How can an antibody grip a surface where carboxylates lie among nonpolar side chains and stretches of loop backbone? Covering the nonpolar groups releases water, but any polar group buried along with them needs a new partner. That is the problem posed by this site on a bacterial DRTGG domain-containing protein.

Target sequence: MKLSEVIDVIDGKVLCCTDLLDKEVKFGFSSDLMSDVLTLRDDDILLITGLANVQSVRTAELSDINAIVLVRNKVATQAMIDMATDADIMIITTKHSMFKASGLLFGKGLSPIY

Starting antibody Fv: VH: QVQLQQSDAELVKPGASVKISCKASGYDFTRNHMHWAKQKPEQGLEWIGYIKPSKGEIKYNEKFKGKATLTADKSSSTAYMQLNSLTSEDSAVYFCKRGFYGHWGQGTTLTVSS VL: DIQMTQSPASLSVSVGETVTITCRASENIKDLLAWYQQKQGKSPQLLVYAADRLQDGVPSRFSGSGSGTQYSLKINSLQSEDFGSYYCQHAGPSSLTFGGGTRLEIK

Computed backbone of the complex, before any changes:
Amino acid sequence: MKLSEVIDVIDGKVLCCTDLLDKEVKFGFSSDLMSDVLTLRDDDILLITGLANVQSVRTAELSDINAIVLVRNKVATQAMIDMATDADIMIITTKHSMFKASGLLFGKGLSPIY
Amino acid sequence: QVQLQQSDAELVKPGASVKISCKASGYDFTRNHMHWAKQKPEQGLEWIGYIKPSKGEIKYNEKFKGKATLTADKSSSTAYMQLNSLTSEDSAVYFCKRGFYGHWGQGTTLTVSS
Amino acid sequence: DIQMTQSPASLSVSVGETVTITCRASENIKDLLAWYQQKQGKSPQLLVYAADRLQDGVPSRFSGSGSGTQYSLKINSLQSEDFGSYYCQHAGPSSLTFGGGTRLEIK
């Protein structure tokens, strides 16, 4: 699933790294617990979270994740956006809850990790 | 504190070539796109192209293919734009720009004088 | 190729007035749009990104809005330091496209 398709599925708004719209993701992972994200070993993960701060970006960078969906219209801080830009990580916001965003993406064929 | 320091103004003769530099600091030069833009007072801003140093990826606006050549030196964190076969139509201010929404250099004025 | 049509090309207005500048995209650009201010002799400065997100340090009298193919920059209660040129920019995955610009002159 291309990130441009992810945007269409969740009515997403891209805050940085617009060049990544042509990149593909294979797996979705929904969590506010960053210690679980650090255990993931798969490539091409889309992180879906309500944590709109630099911790989510740092976790994504350490896990080689290039895209983060922020749910519930969470406002990304400028520090989060700056760090994501520097790390080549796209930040997407959506009005949907974590459950609905995950469900919409799963229904369109984004695979779970477990 | 992102900084983009461009080379000094140039006065050149028609038919010559010029190489404009843009030295970057305060961010990961290799992971970020460096865009270039041309500005004439009556014509506004025109996008020339970009280089992404980590991948050596280069894209040109079709209008500037053959006119502009983009390169980067990762060791000095410096992007370059060479302009060939200069005419009076190439007289403009040229800007470098970090990323798709990012910071701009101070501009380099090029004057092509007969 | 995405085309950006910016209007008006110029305005003469008084301090304290409200100004709206518009950009029309040739297709849905999904809020992938920035607004820049450029004062004479200076480089462009980012005002708004992602259509409606105000850059840190930009006065709250500036706001962006719109979706799809229609976008606007609004300046409430214009100040004397707001004169200059304004540009919209589409940020595509592999290219940038600028609007033609709006010159804002203070009466």

Residues prefixed H: or L: belong to the antibody's heavy or light chain, numbered sequentially along each; unprefixed residues belong to the target. Every structure and verdict here comes from prediction, not from measurement. Each variant is built on the running best and compared with it.

## A longer cation

H:Lys52, in CDR-H2, forms a salt bridge with Asp88. What happens with H:K52R?

The variant comes out behind in the prediction. The arginine bridges both Asp19 and Asp88, but L:Pro93 loses its packing on Asp22. An added salt bridge evidently need not improve the interface as a whole.

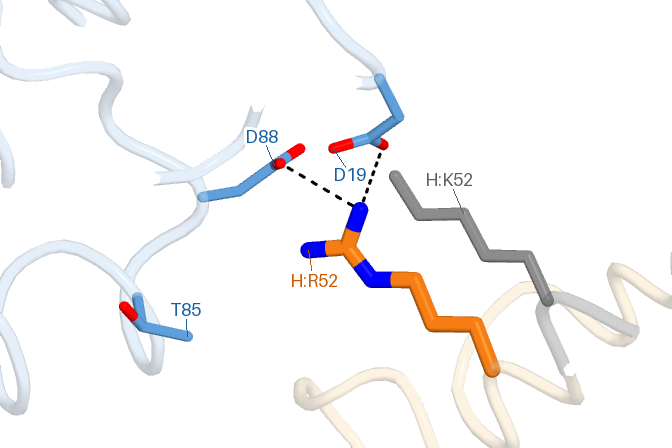
H:K52R near Asp19, Thr85 and Asp88, with the old side chain gray, the new one orange and target residues blue. Throughout, dashed lines are the polar contacts of just the one model drawn; a bond that most other predictions lack is treated as absent in the text.

## Ring to branched chain

In CDR-H3, H:Phe100 rests against Asp19. How does H:F100I compare?

It is strongly disfavored by the calculation, which finds no reliable binding arrangement. Isoleucine branches close to the backbone and may fit poorly where a flat ring can lie.

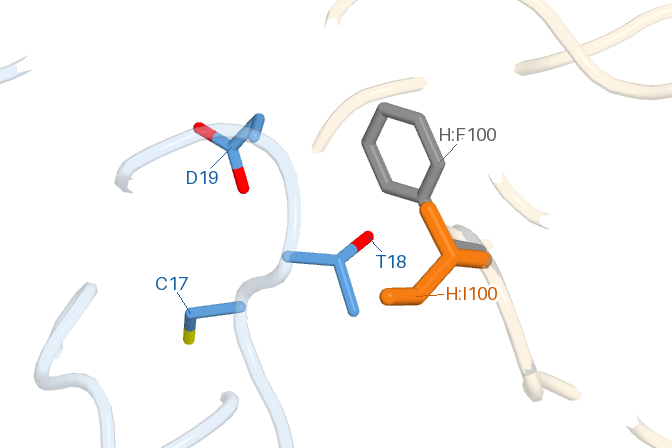
H:F100I overlaid on the earlier pose, with Cys17, Thr18 and Asp19.

## Two heavy-chain loops

H:Asn32, in CDR-H1, grazes Thr85 and Asp86, while H:Lys52 pairs with Asp88. What does H:N32H/K52R do?

It is predicted to bind far worse, and its placement becomes uncertain. The arginine is already unfavorable alone, but this pairing cannot show how histidine would fare without it.

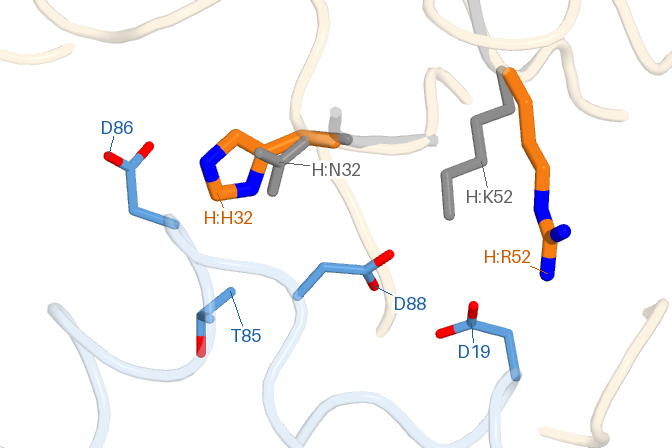
H:N32H/K52R overlaid on the earlier pose, with Asp19, Thr85, Asp86 and Asp88.

## The edge of CDR-H1

H:Tyr27 only brushes Asp86. Does H:Y27N make a difference?

The variant is inferior by the score. Asparagine makes no lasting target contact. H:Lys55 gains a salt bridge with Asp88, but the H:Asp28 backbone loses its hydrogen bond to Asp86, and packing on Thr18 and Leu21 is reduced. The tyrosine may help hold its loop in shape.

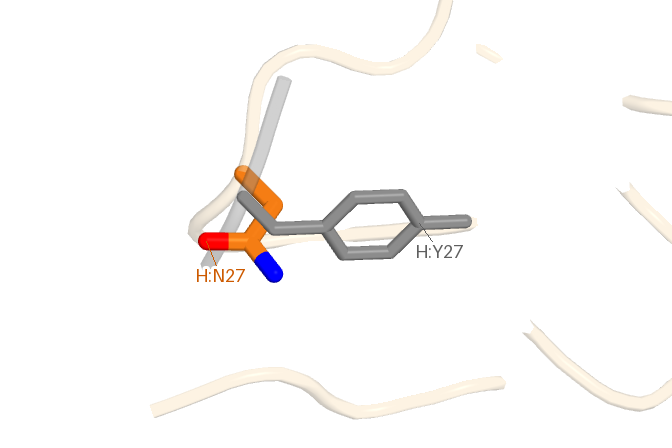
H:Y27N with the old binder overlaid on the new pose and no target residue close enough to draw.

## Around Thr18

H:Tyr101 in CDR-H3 packs against Thr18, which L:Gly92 in CDR-L3 just reaches. What follows from H:Y101F/L:G92Y?

The pair falls far behind in the prediction, with no dependable model of the complex. Removing a hydroxyl could cost a polar interaction, and replacing glycine with a ring could crowd the loop; the two effects cannot be separated.

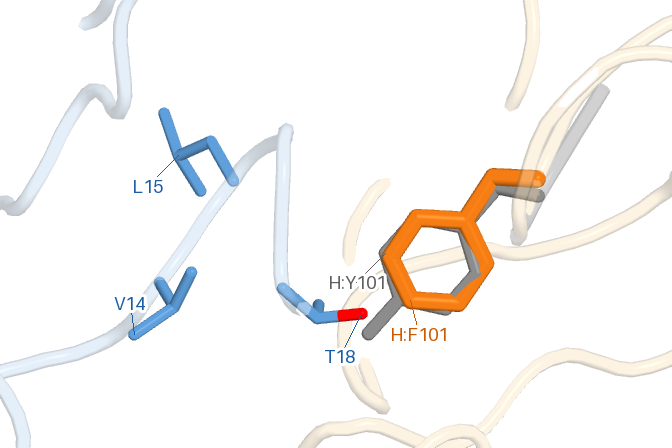
H:Y101F overlaid on the earlier pose, with Val14, Leu15 and Thr18.

## Around Asp19

H:His33 in CDR-H1 and H:Phe100 both lie against Asp19. How does H:H33Q/F100D fare?

It is favored by the calculation and becomes the running best. Glutamine keeps the packing on Asp19, while H:Asp100 packs against Thr18 and hydrogen-bonds to its side chain and backbone. L:Pro93 also gains contact with Leu21. These gains plausibly outweigh having a like charge near Asp19, though neither edit can take the credit alone.

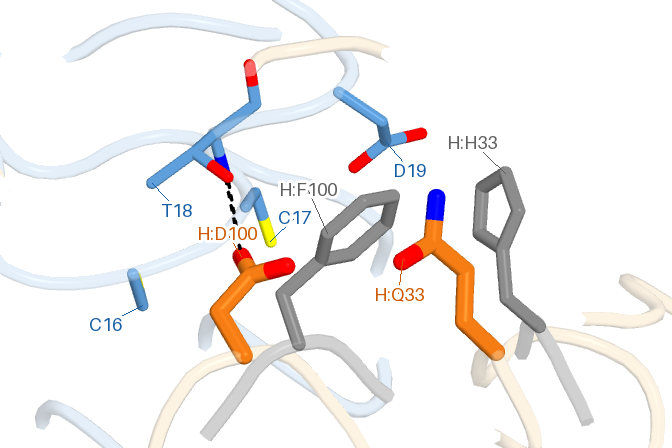
H:H33Q/F100D with Cys16, Cys17, Thr18 and Asp19.

## An imidazole in CDR-H1

H:Asn32 makes only glancing contact with Thr85 and Asp86. What does H:N32H do on the new background?

The edit is predicted to boost binding and joins H:H33Q/F100D in the running best. Histidine packs among Cys17, Asp19, Leu20 and Asp88 and hydrogen-bonds to both aspartates. The backbones of H:Asp28 and H:Gln33 gain hydrogen bonds to Asp88 and Asp19, respectively, although H:Asp28 now has its own charge near Asp88. H:Arg31 and H:Lys52 give up their salt bridges.

A compact ring that both fills space and satisfies carboxylates seems to repay those losses. Its earlier showing came with H:Arg52 and different residues at heavy positions 33 and 100, so context probably matters.

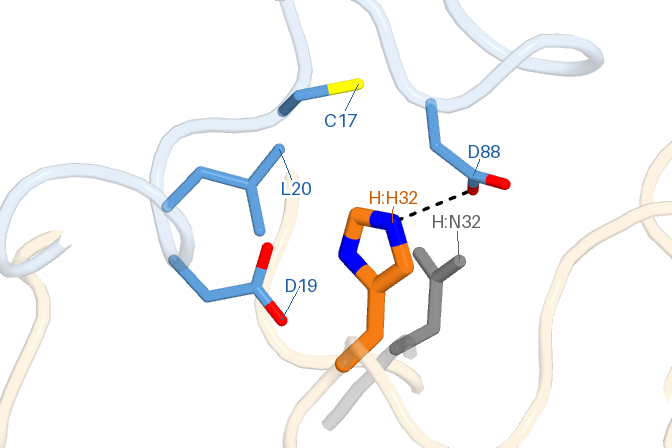
H:N32H with Cys17, Asp19, Leu20 and Asp88, the old binder overlaid on the new pose.

## The nonpolar patch

L:Leu32 in CDR-L1 covers Val14, Thr18 and Leu21, and framework residue L:Tyr49 covers Leu15 and Ile81. What is the effect of L:L32I/Y49H?

The variant is predicted to bind worse. Isoleucine keeps the same partners, but histidine trades the tyrosine's packing for a hydrogen bond to the Leu15 backbone. The antibody shifts, and H:His32 leaves Cys17. Lost nonpolar cover is a plausible cause, although either edit could contribute.

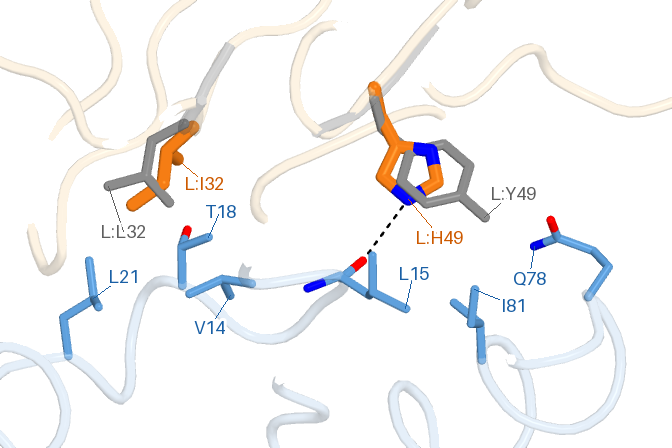
L:L32I/Y49H with Val14, Leu15, Thr18, Leu21, Gln78 and Ile81.

## Two smaller side chains

H:Tyr27 skims Asp86 and Asp88, and H:Arg98 in CDR-H3 skims Cys17, Thr85 and Asp88. Where does H:Y27V/R98K land?

It lands behind in the prediction. Both replacements remain marginal, valine by Asp86 and lysine by Thr85 and Asp86. H:Lys52 regains its salt bridges, but the H:Asp28 backbone bond and the H:His32 contact with Cys17 disappear. One or both original residues may help position CDR-H1.

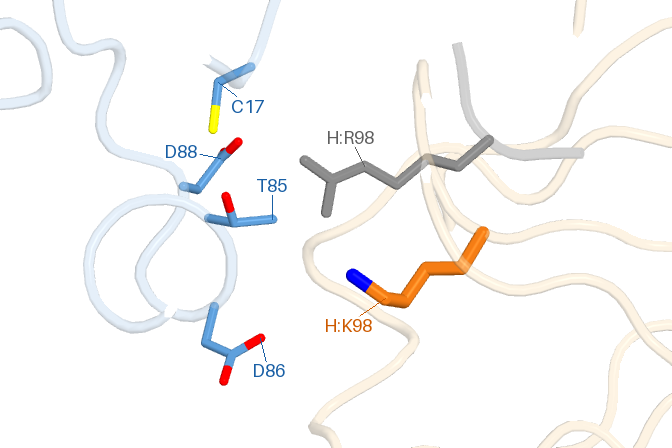
H:R98K with Cys17, Thr85, Asp86 and Asp88.

## Carboxylate to hydrocarbon

H:Asp100 now sits against Cys16 and Cys17, hydrogen-bonding to the backbone of Cys17 and Thr18. What about H:D100L?

It is far inferior by the score and yields no trustworthy pose. Leucine's side chain cannot accept those hydrogen bonds. Phenylalanine cannot either, yet supports a pose in the starting design, so the branched shape of leucine and isoleucine may also count against them.

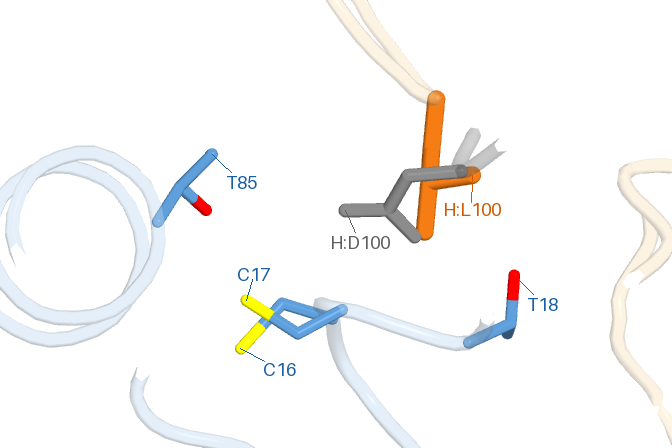
H:D100L with Cys16, Cys17, Thr18 and Thr85.

## An indole in CDR-H3

H:Arg98 has only light contact with Cys17, Thr85 and Asp88. What does H:R98W bring?

It is predicted to diminish binding. Tryptophan packs on Asp82, Thr85 and Asp86, and the pose moves. H:Val2, H:Tyr27 and H:Arg31 gain contacts, but the hydrogen bonds from H:His32 to Asp19 and from H:Asp28 to Asp88 break. The new packing seems to come at the expense of a better-placed polar network.

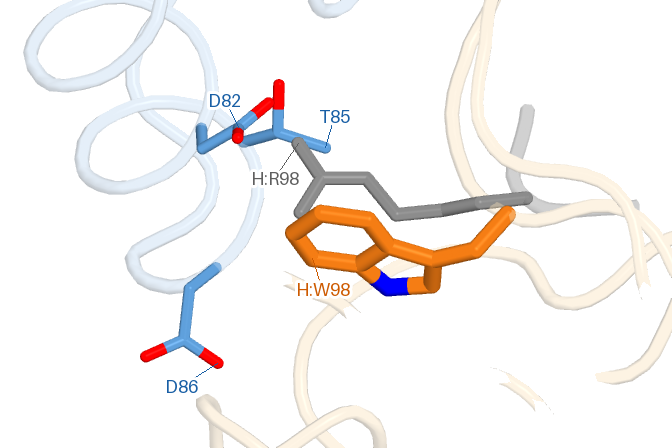
H:R98W with Asp82, Thr85 and Asp86, the old binder overlaid on the new pose.

## Two light-chain loops

L:Asp56 in CDR-L2 leans on Gln78, and L:Pro93 in CDR-L3 on Leu21. How does L:D56Y/P93N perform?

The calculation disfavors it heavily. Tyrosine scarcely reaches Gln78, and asparagine only grazes Thr18, Leu21 and Asp22. CDR-H1 gains hydrogen bonds to the target backbone but loses the H:Asp28 bond to Asp88 and the packing on Cys17. Removing proline may loosen CDR-L3, though the tyrosine could share the blame.

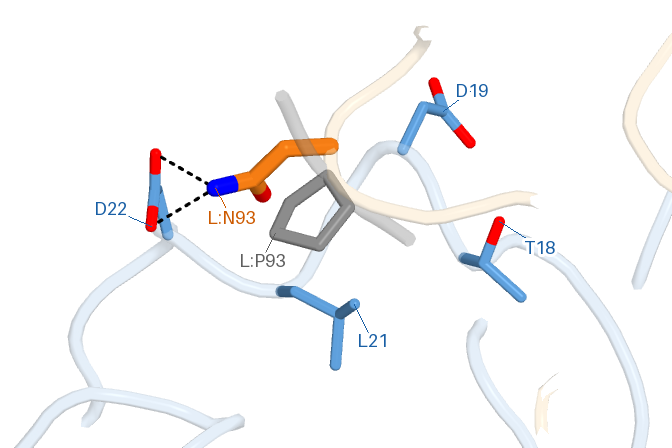
L:P93N with Thr18, Asp19, Leu21 and Asp22.

## Methionine to leucine

H:Met34, in CDR-H1, has no persistent contact with the target. Does H:M34L matter?

The prediction is essentially level, and methionine stays. Leucine makes no steady contact either, and probably fills a similar space within the antibody.

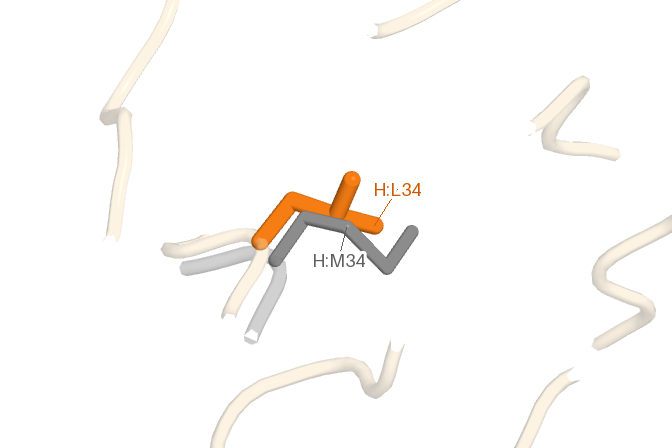
H:M34L, with no target residue close enough to draw.

## One added hydroxyl

L:Ala91, in CDR-L3, packs against Thr18. What comes of L:A91S?

The variant is predicted to bind much worse. Serine still touches Thr18, yet the distant H:Asp28 bond to Asp88 and H:His32 packing on Cys17 are lost. Burying an unpaired hydroxyl may be costly, but the contacts do not explain so large a drop.

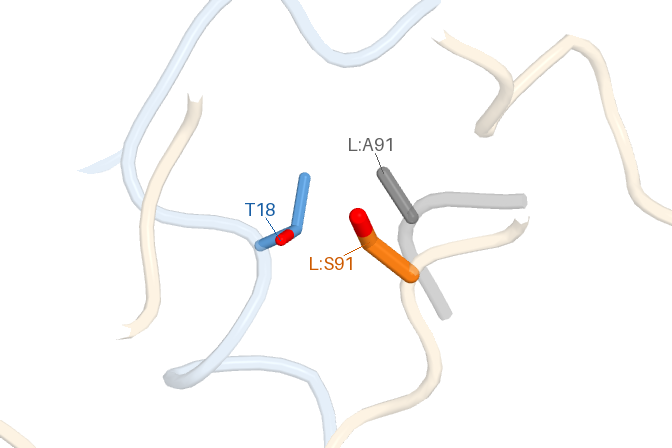
L:A91S beside Thr18.

## Two charges on the rim

L:Lys30 in CDR-L1 forms a salt bridge with Asp8, and L:Asp56 touches Gln78. What results from L:K30G/D56L?

The pair is disfavored by the calculation. Leucine preserves the packing on Gln78, while glycine has no stable target contact. The missing salt bridge is the simplest explanation, although neither edit is tested alone.

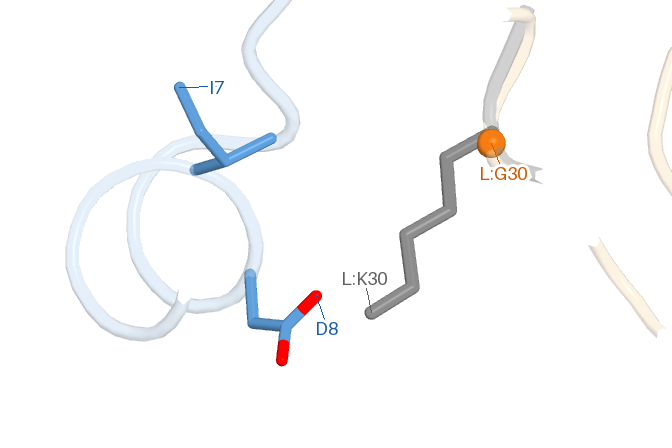
L:K30G with Ile7 and Asp8.

## What the target wants

The best design carries H:N32H/H33Q/F100D. It comes out far ahead of the start in the prediction, with a confidently modelled interface.

Final sequence: VH: QVQLQQSDAELVKPGASVKISCKASGYDFTRHQMHWAKQKPEQGLEWIGYIKPSKGEIKYNEKFKGKATLTADKSSSTAYMQLNSLTSEDSAVYFCKRGDYGHWGQGTTLTVSS VL: DIQMTQSPASLSVSVGETVTITCRASENIKDLLAWYQQKQGKSPQLLVYAADRLQDGVPSRFSGSGSGTQYSLKINSLQSEDFGSYYCQHAGPSSLTFGGGTRLEIK

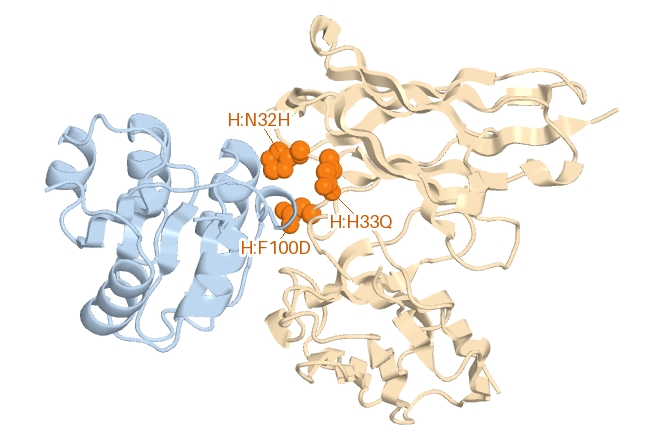
The final complex, with the target pale blue, the binder pale orange and side chains that differ from the start as orange spheres.

The predictions favor compact, hydrogen-bonding side chains at the center of the site: H:His32 between Asp19 and Asp88, H:Gln33 against Asp19, and H:Asp100 facing the backbone of Cys17 and Thr18. Beside these, they favor keeping nonpolar cover, with L:Leu32, L:Tyr49, L:Ala91, L:Pro93 and H:Tyr101 over Val14, Leu15, Thr18, Leu21 and Ile81. Complementary charges complete the modelled interface, pairing L:Lys30 with Asp8, and L:Asp31 and L:Asp52 with Lys13.

The calculations argue against branched hydrocarbons at heavy position 100, serine at light position 91, arginine at heavy position 52 and tryptophan at heavy position 98. They also favor keeping H:Tyr27 and H:Arg98 despite their slight contacts. Extra salt bridges or packing are not predicted to pay when they come with a disturbed fit of CDR-H1 around Cys17, Asp19 and Asp88.